# Mutating an antibody Fv against an addiction module antitoxin

The target, an addiction module antitoxin: MRDVSWLPSAEDDLAQIISYIAERSPQAARNLRQRIDLAVRSLARHPCRYRVGRVVGTRELVVHVNYVVAYRVTERAIEVIDILHARREYPSD

The starting Fv: VH: EVQLQQSGPELVRPGASMKISCKASGYTFTKYKMNWVKQSHGKNLEWIGLIFPFNGKTSYNQKFKGKATLTVDKSSSTAYMELLSLTSEDSAVYYCARPDLGLWSRGALRYWGQGTTLTVSS VL: QAVVTQESALTTSPGETVTLTCRSSTGTPITRYRVNWVQEKPDHLFTGLIGGASVRLPGVPARFSGSLIGDKAALTITGAQTEDEAIYFCALRYSRFHVFGGGTKLTVL

All structures and binding outcomes here are computed predictions, not assay results. Antibody residues carry H: (heavy) or L: (light) and are numbered sequentially along each chain; target residues have no prefix.

The site combines a helical surface bearing acidic Asp12 and Asp13 with strands and loops bearing hydrophobic Val55, Ile81 and Leu84. Light-chain arginines pair with both aspartates and with Glu79 and Asp82, while H:Trp104 of CDR-H3 covers the hydrophobic patch. Each candidate is compared with the baseline, the best design so far.

## H:Tyr32Phe/H:Leu101Phe/H:Gly102Asp/L:Tyr94Trp

Together these mutations bring a large predicted loss. Beforehand, H:Leu101 rests against Tyr90 and L:Tyr94 against Pro8, while the other two positions lack stable contacts. The candidate cannot be placed reliably on the target, so no single mutation can be blamed.

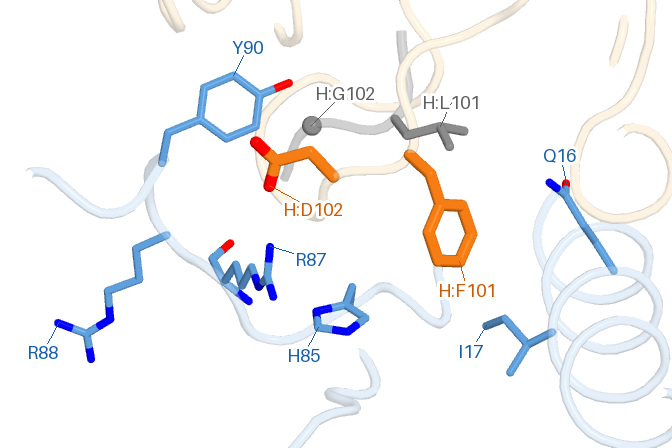
H:Leu101Phe and H:Gly102Asp near Gln16, Arg88 and Tyr90, with old side chains gray, new ones orange and target residues blue. Each close-up shows one of several predicted models, with close polar atoms joined by dashes; the description keeps to bonds found in a majority of the models.

## H:Phe29Asp

Computed binding goes up with H:Phe29Asp, which joins the baseline. Neither side chain at this CDR-H1 position holds a target contact. Elsewhere, H:Leu103 gains packing with Val68 and L:Arg96 with Asp12, while H:Arg106 loses its hydrogen bond to Tyr90. The effect is presumably indirect.

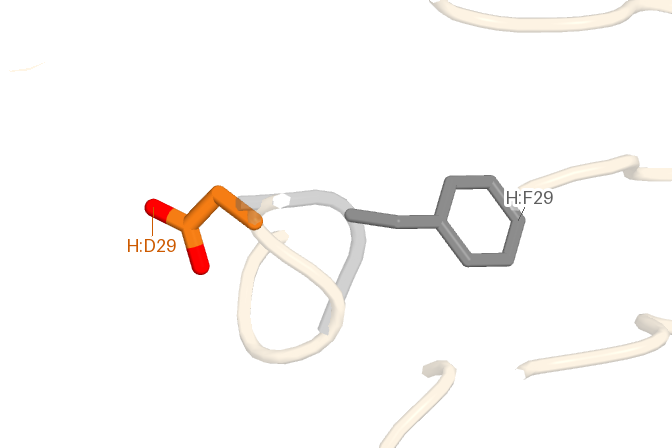
H:Phe29Asp, with the old binder overlaid on the new pose and no target residue near enough to draw.

## L:Arg93Trp

The calculation strongly disfavors L:Arg93Trp. The CDR-L3 arginine lies against Ser9 and forms salt bridges with Asp12 and Asp13. No dependable pose emerges with tryptophan, probably because a bulky neutral ring cannot complement these acids.

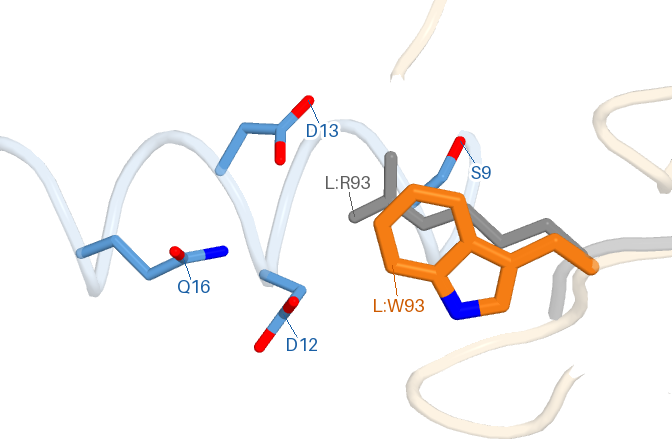
L:Arg93Trp overlaid on the earlier pose, beside Ser9, Asp12 and Asp13.

## H:Leu103Gln/L:Thr31Pro

Predicted binding is greatly reduced by this pair. In the baseline, H:Leu103 touches Val68 and Leu84, and the L:Thr31 backbone hydrogen-bonds to Arg72. Glutamine may be too polar for that patch, or proline may distort CDR-L1, but the candidate's placement is too uncertain to tell.

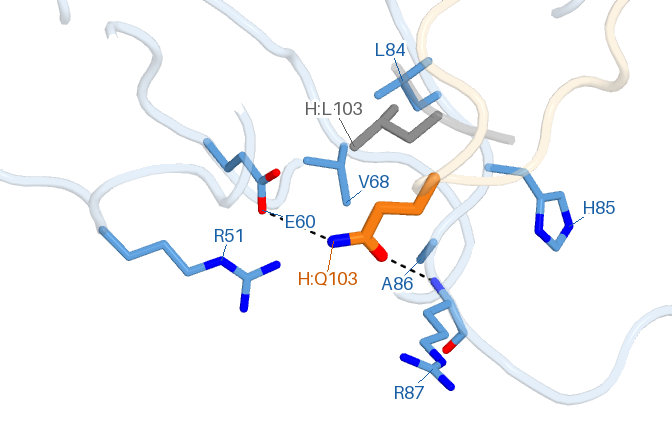
H:Leu103Gln among target residues including Glu60, Val68 and Leu84.

## L:Ser95Asp/L:Arg96Gly

With these CDR-L3 mutations, computed binding falls steeply. L:Ser95 normally meets Pro8, and L:Arg96 pairs with Asp12. The new contacts are unresolved, but removing a positive charge and adding a negative one plausibly suits the acidic helix poorly.

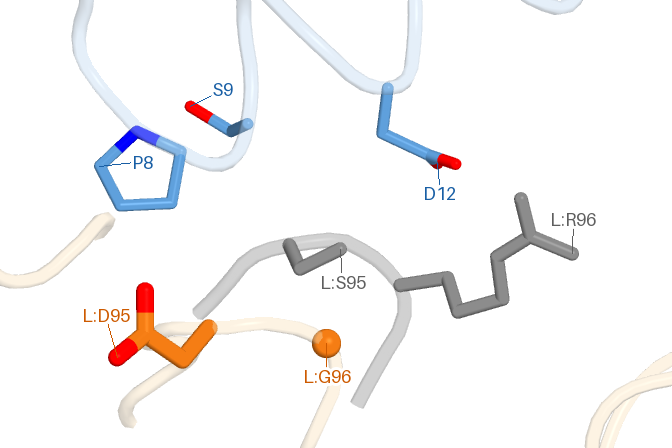
L:Ser95Asp/L:Arg96Gly superimposed on the earlier pose, with Pro8, Ser9 and Asp12.

## H:Phe54His/H:Leu103Phe

This pair yields a predicted gain, and both mutations are carried forward. H:Phe103 keeps leucine's contacts with Val68 and Leu84 and also reaches Arg54 and Ala86. In CDR-H2, H:His54 retains Tyr20 but gives up Ser19 and Glu23. The broader ring at H:103 may cover the patch better, although the two contributions are not separated.

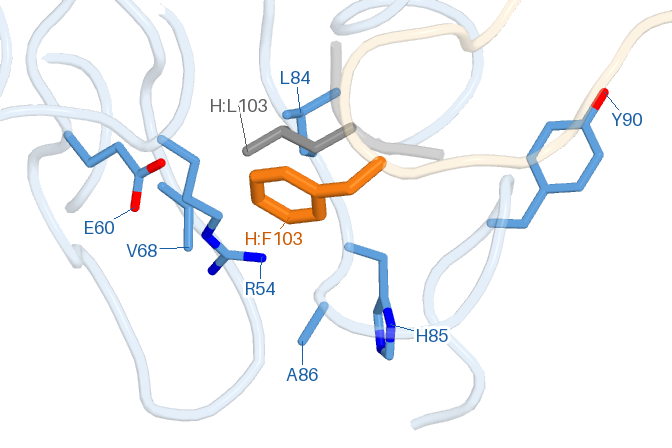
H:Leu103Phe with Arg54, Val68, Leu84 and Ala86.

## H:Arg106Leu/L:Arg93Asn

Replacing both arginines reduces predicted binding. In the baseline, H:Arg106 hydrogen-bonds to the backbone of His85, Arg88 and Glu89; leucine only grazes Val55, Asp82 and Leu84. L:Asn93 brushes Ser9 and lacks the salt bridges to Asp12 and Asp13. The pose shifts and L:Arg34 picks up Asp13, apparently too little to compensate.

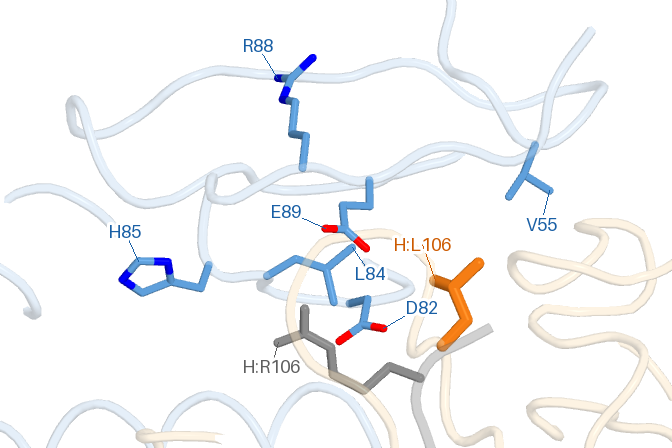
H:Arg106Leu with Val55, Asp82, Leu84, His85, Arg88 and Glu89.

## L:Arg32Tyr

L:Arg32Tyr produces a large predicted loss. The CDR-L1 arginine hydrogen-bonds to Ser5 and the Trp6 backbone and leans on Leu7. Tyrosine instead engages Arg72, through packing and a backbone hydrogen bond, in a different pose. Arginine's reach and multiple donors seem to help orient the antibody.

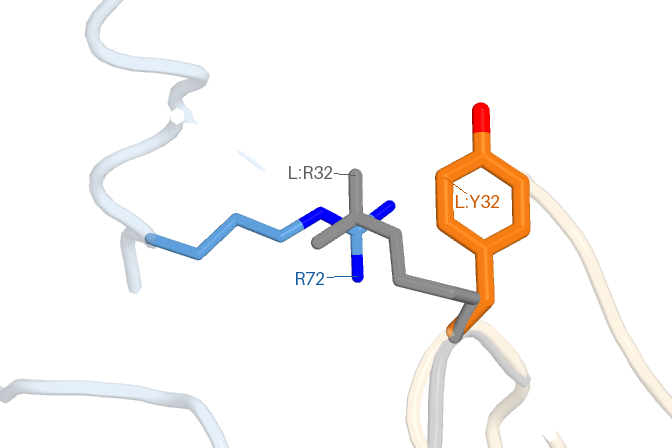
L:Arg32Tyr beside Arg72, with the old binder overlaid on the new pose.

## H:Phe52Thr/H:His54Leu/L:Arg32Ile/L:Arg93His

This combination is heavily disfavored by the calculation. It replaces H:Phe52, which contacts Gln16 and Tyr90, and H:His54, which contacts Tyr20, along with the arginines that hold Ser5 and the Asp12–Asp13 pair. No trustworthy complex results. Losing those arginines is a likely contributor, given the earlier single mutations.

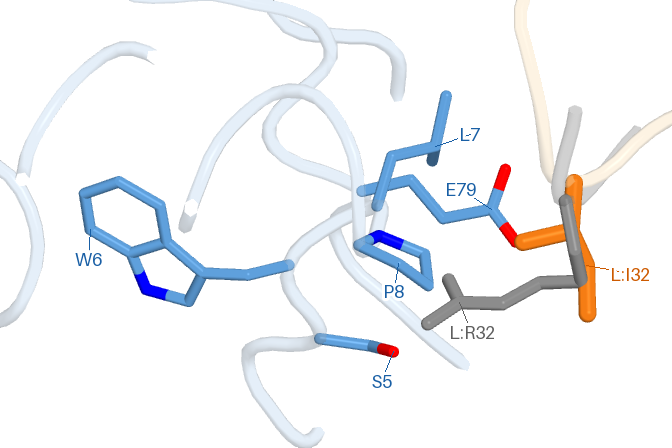
L:Arg32Ile placed on the earlier pose, near Ser5, Trp6, Leu7 and Glu79.

## H:Lys31Leu

Computed binding goes down with H:Lys31Leu. The lysine sits near the like charges of Arg24 and Arg88, so removing it might seem helpful. However, leucine finds no lasting contact, and CDR-H3 loses packing from H:Leu101 to Glu89, H:Phe103 to Arg54 and H:Trp104 to Thr58. These losses may outweigh any relief of repulsion.

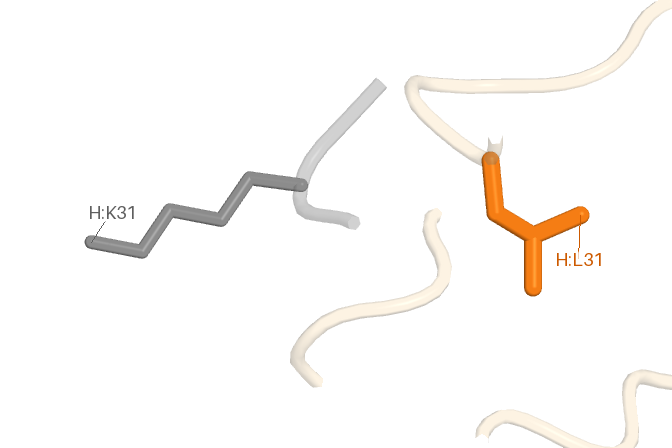
H:Lys31Leu, with the old binder superimposed on the new pose and no target residue within drawing range.

## L:Arg34Glu

The charge reversal L:Arg34Glu sharply reduces predicted binding. Arginine lies against Ile81 and forms a salt bridge with Asp82. The candidate has no reliable pose, but glutamate in the same place would be expected to repel Asp82.

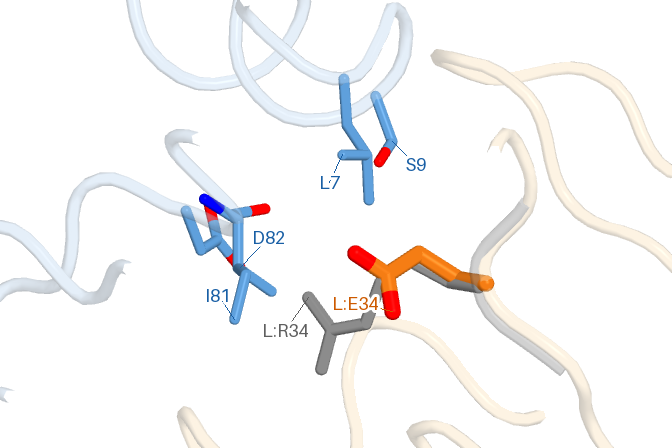
L:Arg34Glu overlaid on the earlier pose, next to Ile81 and Asp82.

## H:Asp29Phe

The reversion H:Asp29Phe gives a predicted loss, so aspartate stays. Again, neither residue steadily contacts the target, yet H:Phe52 lets go of Gln16 and H:Arg106 of Glu89. The preference for aspartate now holds in both directions, perhaps through loop shape.

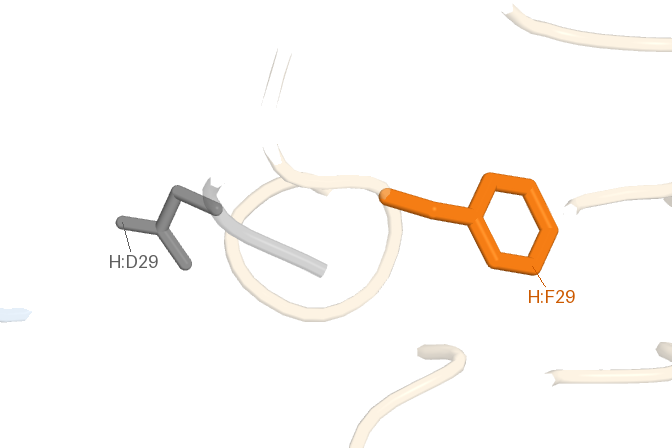
H:Asp29Phe, with the old binder laid over the new pose and no target residue close enough to show.

## H:Tyr32Phe/H:Phe52Val/H:Pro99Asp/L:Thr31Phe

Computed binding drops far below the baseline with this set. Beforehand, H:Tyr32 and H:Pro99 skim Glu89, H:Phe52 meets Gln16 and Tyr90, and the L:Thr31 backbone bonds to Arg72. An aspartate near Glu89 or a lost ring at H:52 could be costly, but without a credible pose the cause remains open.

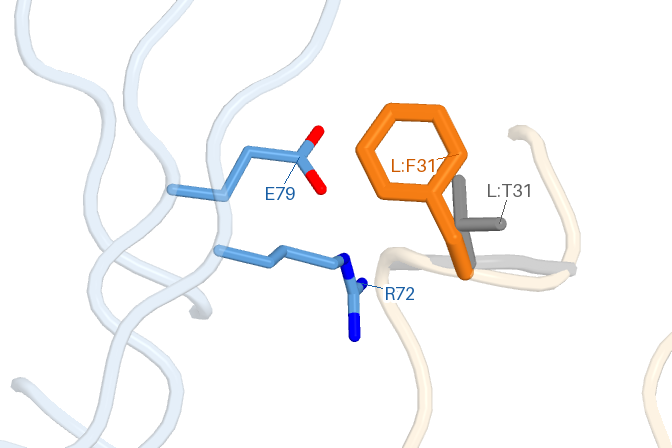
L:Thr31Phe set on the earlier pose, with Arg72 and Glu79.

## H:Phe103Val

H:Phe103Val is strongly disfavored by the calculation. Valine keeps Leu84 and Ala86 but no longer reaches Arg54 or Val68. The pose shifts, breaking hydrogen bonds from H:Trp104 to Glu60 and from H:Arg106 to the Glu89 backbone. This isolated change suggests that hydrophobicity alone is insufficient here and that size matters.

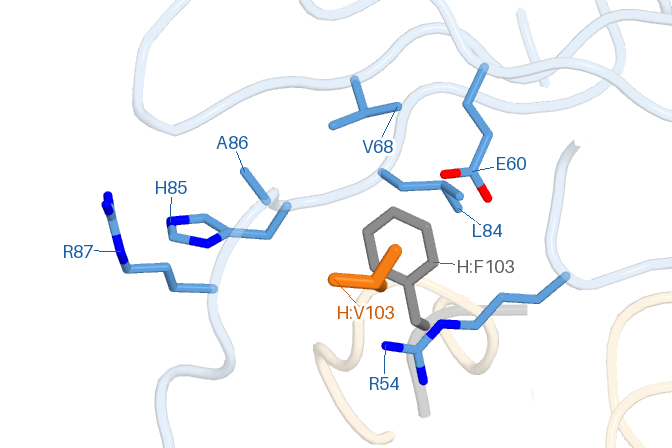
H:Phe103Val amid Arg54, Val68, Leu84 and Ala86.

## H:Lys31Leu/H:Phe103Tyr/H:Gly107Ser/L:Thr31Ser

Predicted binding improves, and all four mutations enter the baseline. H:Tyr103 keeps a ring against Arg54 and Leu84, though not Val68 or Ala86. L:Ser31 preserves the backbone bond to Arg72, while H:Leu31 and H:Ser107 make no persistent contact. H:Trp104 loses Arg54 and its Glu60 hydrogen bond, and H:Leu101 loses Glu89, so the contacts do not explain the gain. H:Lys31Leu, disfavored alone, may act differently here or simply be outweighed.

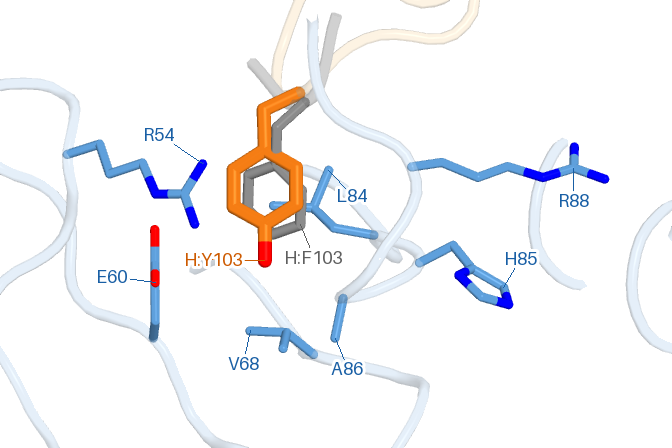
H:Phe103Tyr with Arg54, Glu60, Val68 and Leu84.

## The resulting design

The last candidate is the best overall, with predicted binding far above the start and a confidently modelled interface. It carries H:Phe29Asp/H:Lys31Leu/H:Phe54His/H:Leu103Tyr/H:Gly107Ser/L:Thr31Ser.

Its sequence: VH: EVQLQQSGPELVRPGASMKISCKASGYTDTLYKMNWVKQSHGKNLEWIGLIFPHNGKTSYNQKFKGKATLTVDKSSSTAYMELLSLTSEDSAVYYCARPDLGYWSRSALRYWGQGTTLTVSS VL: QAVVTQESALTTSPGETVTLTCRSSTGTPISRYRVNWVQEKPDHLFTGLIGGASVRLPGVPARFSGSLIGDKAALTITGAQTEDEAIYFCALRYSRFHVFGGGTKLTVL

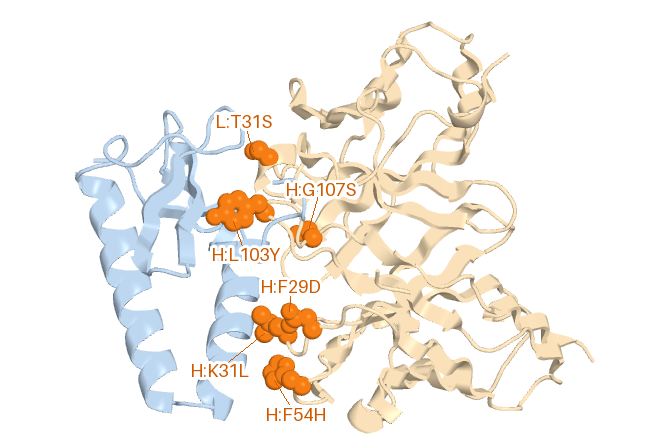
The final complex, with the target pale blue, the binder pale orange and side chains that differ from the start as orange spheres.

## What this target wants from a binder

The predictions favor light-chain arginines facing the target's acids: L:Arg32 at Glu79, Ser5 and Trp6, L:Arg34 at Asp82, and L:Arg93 at Asp12 and Asp13. Single mutations support each of these. L:Arg96 at Asp12 and H:Arg106, which ends up bonded to the Ile83 backbone, also look worth keeping, though they are changed only in combinations.

On the hydrophobic patch, the predictions favor a large aromatic residue at H:103 against Arg54 and Leu84, beside the never-mutated H:Trp104 on Val55, Thr58, Ala70 and Ile81. Rings at H:52 and H:54 meet Gln16 and Tyr20 on the helix. Away from direct contact, aspartate is preferred to phenylalanine at H:29.

The calculations argue against trading the interface arginines for neutral residues, placing acids opposite the target's acids, and shrinking H:103.